# Mutating a minibinder against XisI

The target is the XisI protein from Chloroflexota.

Target sequence: MDQIKQFQTAIKKVLQEYLGHFSSSKEKPIETILSTDDQHGVYMVLKNGWRGKDRIQNILIFIRLVNEKVWVEEDWTDFDVVGRLIEMGIPQDRIVLAFHHPDMRPLTEFATA

Starting binder sequence: SLEEEIKEIREEMKAIREAREDLDVTMSKLIDEARGVGSEIVDRLKRIQQRTKDAMQELMWPLLLRLRAVEEALEKQQ

Predicted starting complex, target first:
Amino acid sequence: MDQIKQFQTAIKKVLQEYLGHFSSSKEKPIETILSTDDQHGVYMVLKNGWRGKDRIQNILIFIRLVNEKVWVEEDWTDFDVVGRLIEMGIPQDRIVLAFHHPDMRPLTEFATA
Amino acid sequence: SLEEEIKEIREEMKAIREAREDLDVTMSKLIDEARGVGSEIVDRLKRIQQRTKDAMQELMWPLLLRLRAVEEALEKQQ
């Protein structure tokens, strides 16, 4: 059984579903980009472009797969990425809410590290 | 109504995301200007940006939990 591949597949599927909300738009000065790296366990959704003279270049979602746990480093969306990961079969105790300070993580049912 | 509450929570989450985008734009301009002044000021500005971003990110989680709860309540109303 290859649990790491199962987690990798779940992460990519959830992020691809989020990206599906943008697939019908014609090209705009701001793009939403999915970048995945199974070798290093890095999964990112980024905004990239220009709003007038303002450079828009921000992470929307940043997930790492480290030591067989899923680290949610950033999530600026209302898509409920964490809830979708759980629905795809990733146990709650294998998810780290890394955007919480480490002292706050024991107050939840999620992994601390 | 629960539907109105869902809309309000989503708008608040969007507002926080947009504020973070505006923070990044503003801080990038300030940091660029500060490069001509000195590296200590640049480092201080980057730390302020990161601390502010971290605080904004922490605001998102309670809103997401509240959104989930209201969505579940709406589903039970049929």
């Amino acid at each position: 059984m290859d649990q790491i591949k199962q987690f990798q597949t779940a992460i990519k599927k959830v992020l691809q579903e989020y990206l599906g909300h943008f697939s019908s738009s014609k090209e705009k000065p701001i793009e939403t980009i999915l970048s995945t790296d199974d070798q290093h366990g890095v999964y990112m959704v980024l905004k990239n472009g220009w709003r007038g003279k303002d450079r828009i270049q921000n992470i929307l979602i940043f997930i790492r797969l480290v030591n067989e746990k899923v680290w949610v480093e950033e999530d600026w969306t209302d898509f409920d990425v964490v809830g979708r990961l759980i629905e795809m079969g990733i146990p709650q105790d294998r998810i780290v809410l890394a955007f919480h300070h480490p002292d706050m993580r024991p107050l939840t049912e999620f992994a601390t590290a | 109504s629960l539907e109105e509450e869902i809309k309000e929570i989503r708008e608040e989450m969007k507002a926080i995301r947009e504020a973070r985008e505006d923070l990044d734009v503003t801080m990038s301009k300030l940091i660029d200007e500060a490069r001509g002044v000195g590296s200590e000021i640049v480092d201080r500005l980057k730390r302020i940006q990161q601390r502010t971003k971290d605080a904004m990110q922490e605001l998102m989680w309670p809103l997401l939990l509240r959104l989930r709860a209201v969505e579940e309540a709406l589903e039970k109303q049929q």

All structures and changes in binding described here are computed predictions, not measurements.

## E to F at position 21, D to S at 24, E to Q at 58

In the starting binder, E21 forms salt bridges with the target's K47 and R51, while D24 and E58 only graze the target. The variant with these mutations comes out behind in the prediction. F21 rests against target N58 and L60, and S24 and Q58 gain hydrogen bonds, but these probably cannot replace E21's charge pairing. The starting binder remains the working design.

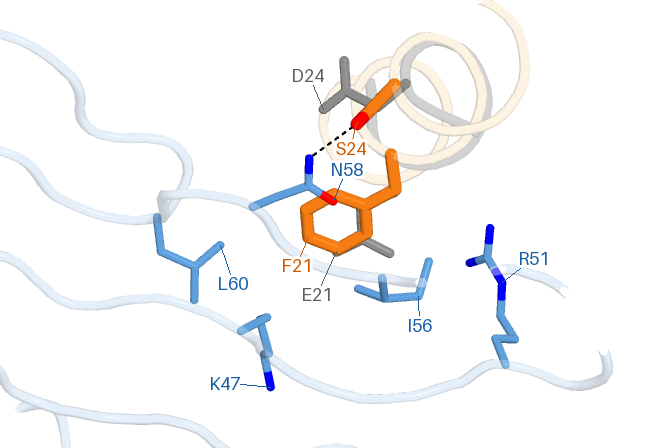
E to F at position 21 and D to S at 24 (old side chains gray, new orange), with target K47, R51, N58 and L60 in blue. Each close-up shows one of several predicted models, with close polar atoms joined by dashes; a bond that most other predictions lack is treated as absent in the text.

## R to H at position 10, R to L at 20, M to I at 56

Binder R10 and R20 pair with target D78 and E74, respectively, and hydrogen-bond to the target's backbone. M56 lies against target W76. Predicted binding is much weaker with the mutations. All three new residues touch the target, so the lost salt bridges and backbone bonds are the likely cause.

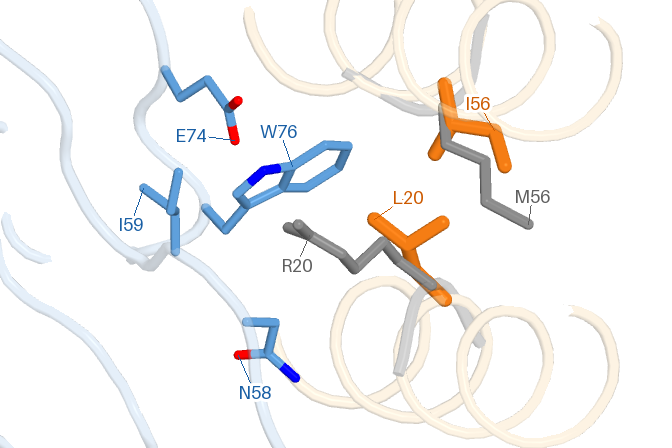
R to L at position 20 and M to I at 56, with target I59, E74 and W76.

## R to E at position 10, R to Q at 20, L to R at 64

The same arginines change, along with L64, which contacts target D80. This variant falls far behind in the prediction. R64 gains a salt bridge to target D75, but both original bridges vanish, and E10 probably repels target D78.

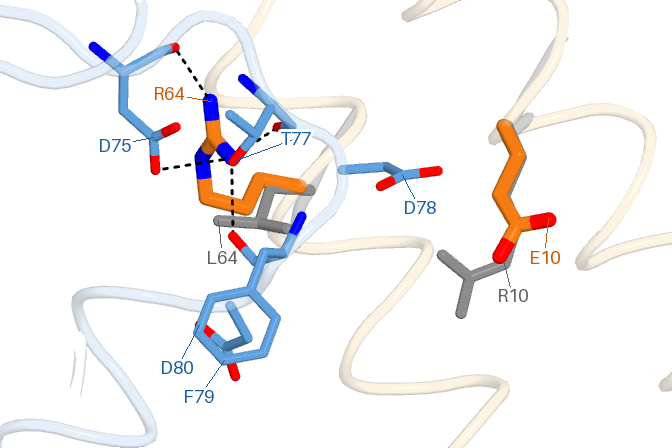
L to R at position 64 and R to E at 10, with target D75, D78 and D80.

## K to R at position 53, M to I at 60

Both original residues press against target W76, and K53 also pairs with target E74. The mutations are computed to be unfavorable. R53 and I60 scarcely reach the tryptophan and the salt bridge disappears, suggesting that shape matters even when charge is preserved.

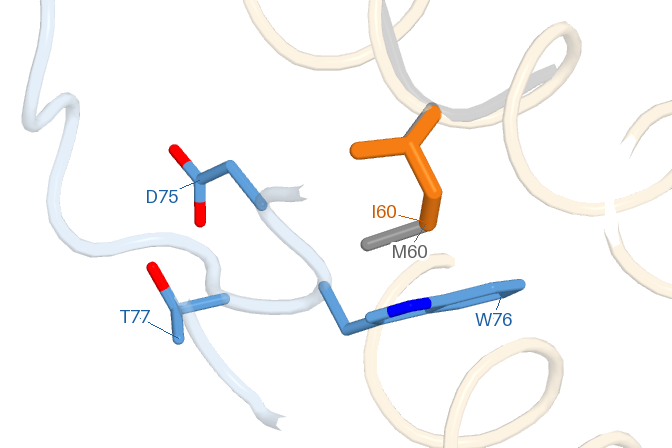
M to I at position 60, with target D75, W76 and T77.

## D to P at position 24, L to D at 67

Binder D24 and L67 lightly touch target N58 and D78, respectively. Predicted binding is far weaker, and the variant cannot be placed reliably. Proline may disrupt the first helix, and aspartate may repel target D78.

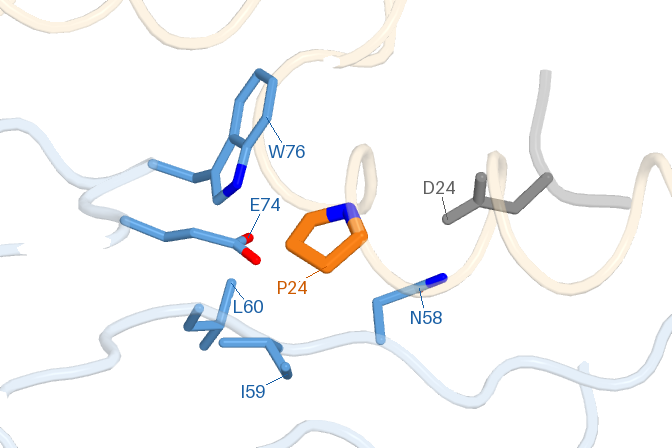
D to P at position 24, overlaid on the working design's pose, with target N58, I59 and L60.

## L to Y at position 64, L to M at 67, R to P at 68

Binder L64 and L67 border target D80 and D78, respectively, and R68 forms a salt bridge with that D80. The combination is computed to be strongly unfavorable. Y64 hydrogen-bonds to target D75 and M67 contacts target D80, but proline removes the bridge and probably distorts the second helix.

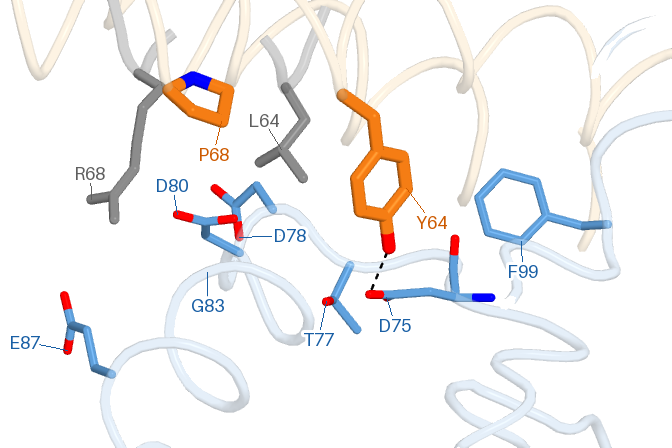
L to Y at position 64 and R to P at 68, with target D75, D80 and F99.

## R to Y at position 10, D to S at 22

Binder R10 pairs with target D78, and binder D22 with target R51. The variant comes out far behind in the prediction. No dependable pose emerges, plausibly because neither neutral replacement can form a salt bridge.

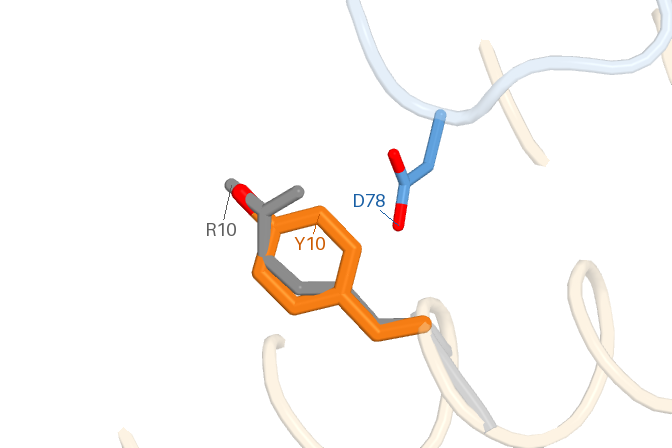
R to Y at position 10, with target D78.

## E to K at position 58, L to I at 64

Binder E58 skims target F99 and H101, while L64 rests on target D80. Predicted binding is stronger, and this variant becomes the working design. I64 contacts both D78 and D80 of the target, whereas K58 makes little contact. Better packing or a more positive charge facing this acidic surface could explain the gain.

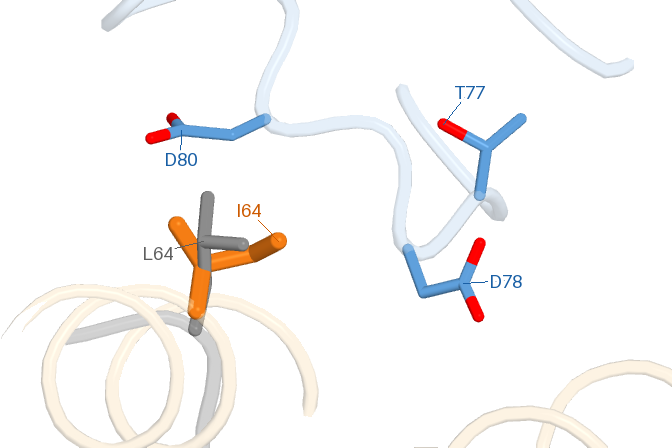
L to I at position 64, with target T77, D78 and D80.

## R to H at position 10, R to V at 20, Q to Y at 57

The two acid-binding arginines change together with Q57, which hydrogen-bonds to target W76 and the backbone of target D75. The mutations are computed to be highly unfavorable. The binder's placement becomes uncertain, probably because several polar anchors go at once.

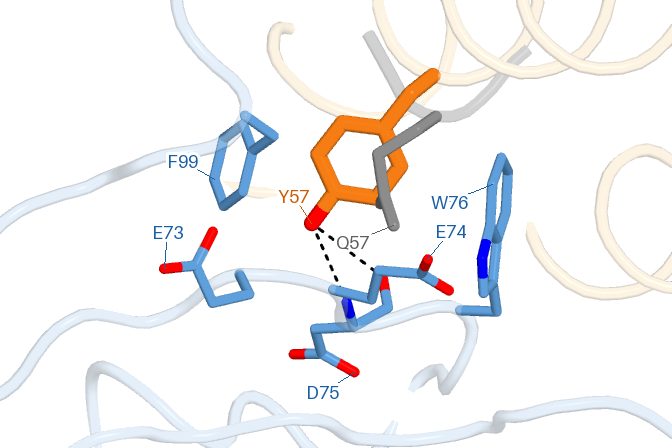
Q to Y at position 57, with target E74, D75, W76 and F99.

## R to S at position 17, D to N at 24

Binder R17 lies along target L60 and W76, and D24 now hydrogen-bonds to target N58. The variant's predicted binding is weaker. Both positions keep their hydrogen bonds, and N24 adds one to the backbone of the target's Q57. The likely cost is the packing that short S17 cannot supply.

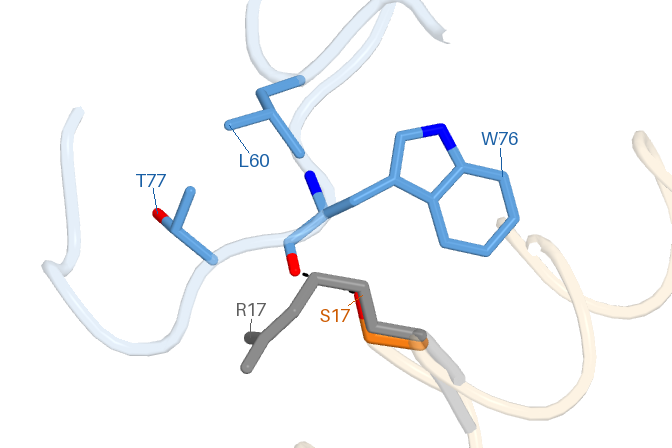
R to S at position 17, with target L60, W76 and T77.

## K to I at position 53, A to K at 55, L to K at 59

Of these binder residues, only K53 steadily contacts the target, at E74 and W76. The variant comes out behind in the prediction. I53 keeps the packing but loses the salt bridge, and binder R20 loses its backbone bond. Both losses may contribute, and the new lysines find no lasting partner.

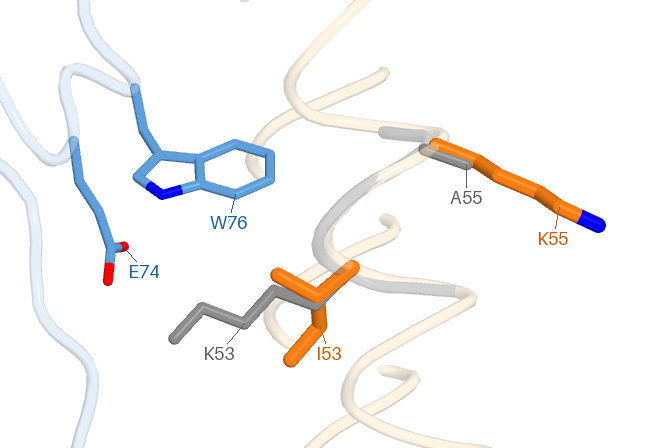
K to I at position 53 and A to K at 55, with target E74 and W76.

## K to L at position 53, M to F at 60, L to Q at 65

Binder K53 and M60 both touch target W76, while L65 has no regular contact. Predicted binding is much weaker. F60 spreads across target D75 through T77, but L53 cannot pair with target E74, and binder R10 and Q57 each lose a hydrogen bond. These losses apparently outweigh the added packing.

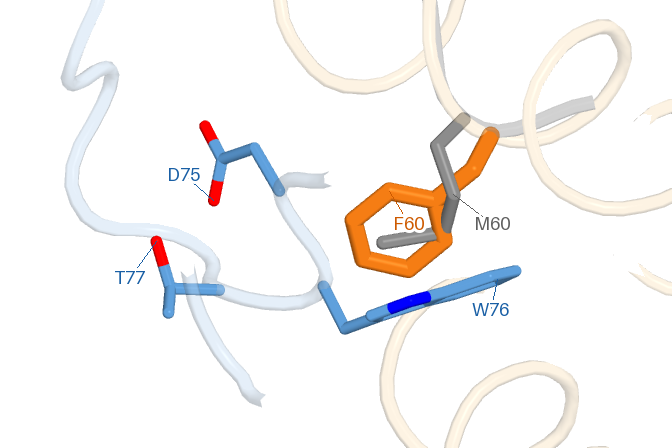
M to F at position 60, with target D75, W76 and T77.

## W to I at position 61, I to L at 64, L to R at 67

Binder W61 nestles among target V82, L97, F99, H100 and F110, while I64 and L67 border target D78. The variant lands far behind in the prediction. R67 gains a backbone hydrogen bond, but L64 stops packing against target D78, and I61 reaches only target F99. Uncovering this largely hydrophobic patch is probably costly.

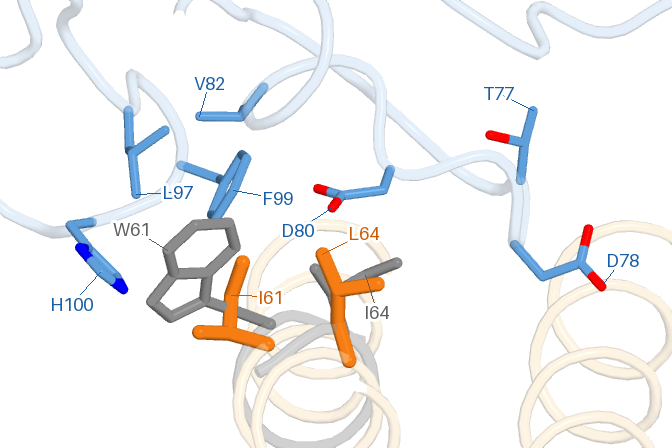
W to I at position 61 and I to L at 64, with target D80, V82, L97, F99 and H100.

## R to H at position 20, D to G at 22, R to P at 68

The original residues form salt bridges with target E74, R51 and D80, respectively. Replacing them is computed to be very unfavorable, and no trustworthy pose results. Besides removing charges, glycine and proline may destabilize the helices.

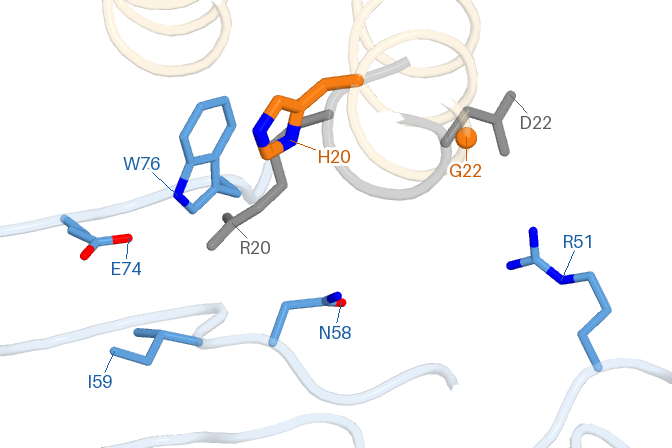
R to H at position 20 and D to G at 22, overlaid on the working design's pose, with target R51, E74 and W76.

## K to R at position 29, Q to F at 57, R to E at 68

Binder K29 and R68 pair with target D54 and D80, respectively, and Q57 bonds to target D75 and W76. Predicted binding is far weaker, leaving the new contacts uncertain. Phenylalanine cannot make glutamine's hydrogen bonds, and E68 may repel target D80.

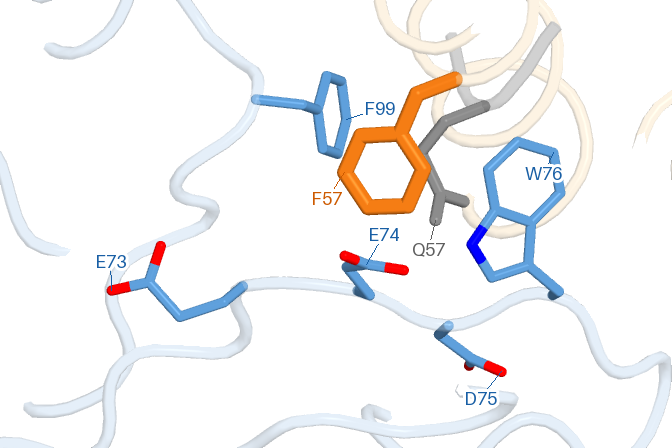
Q to F at position 57, with target D75, W76 and F99.

## R to K at position 35, K to L at 58, E to K at 71

Binder K58 brushes target F99, while R35 and E71 make no sustained contact. The variant comes out ahead in the prediction and becomes the working design. L58 settles against target H100, possibly extending the hydrophobic contact beside binder W61. Neither new lysine steadily touches the target, though the added positive charge could also help.

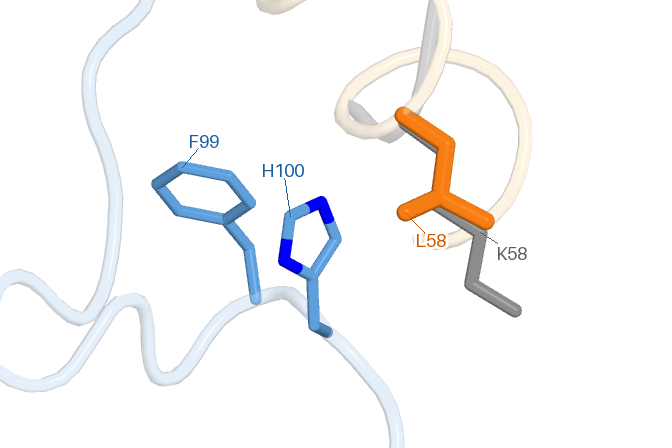
K to L at position 58, with target F99 and H100.

## S to K at position 28, M to F at 60

Binder S28 has no consistent partner, and M60 rests on target W76. The mutations are computed to be unfavorable. K28 finds no partner either, and F60 again covers target D75 through T77. In both F60 variants, binder Q57 loses its bond to target W76 and binder R17 its packing against target L60, suggesting that the ring disturbs nearby contacts.

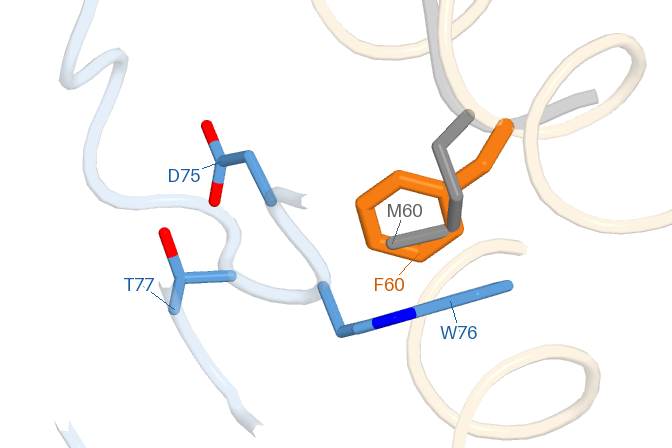
M to F at position 60, beside target D75, W76 and T77.

## What XisI wants from a binder

The best design carries R to K at position 35, E to L at 58 (by way of K), L to I at 64 and E to K at 71. Its predicted binding is much stronger than the starting binder's, and its interface is modelled with confidence.

Final sequence: SLEEEIKEIREEMKAIREAREDLDVTMSKLIDEAKGVGSEIVDRLKRIQQRTKDAMQLLMWPLILRLRAVKEALEKQQ

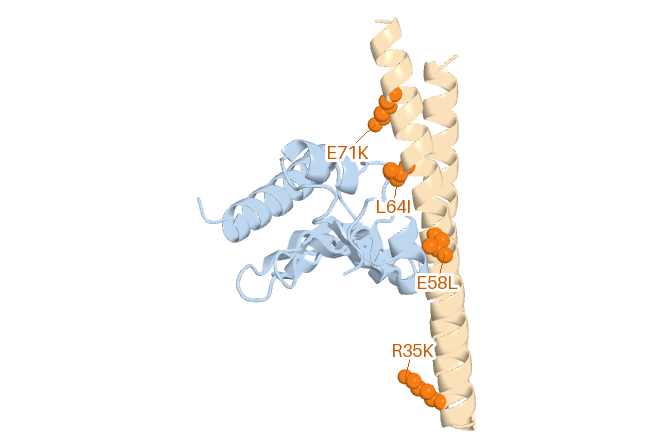
The final complex, with the target pale blue, the binder pale orange and side chains that differ from the start as orange spheres.

Because the mutations come in groups, individual roles are inferred. The predictions favor positive binder residues facing the target's acids: R10 at D78, R20 and K53 at E74, and R68 at D80. Acidic binder residues at 21 and 22 suit the target's K47 and R51 patch.

Around target W76, the predictions favor long, flexible side chains, including binder R17, M56 and M60, with Q57 supplying hydrogen bonds. The target's hydrophobic patch suits a large aromatic residue at binder position 61, while leucine at 58 and isoleucine at 64 each accompany a predicted gain.

The predictions argue against removing salt bridges, placing acids near target D78 or D80, introducing aromatic rings at binder positions 57 or 60, and putting proline in either helix.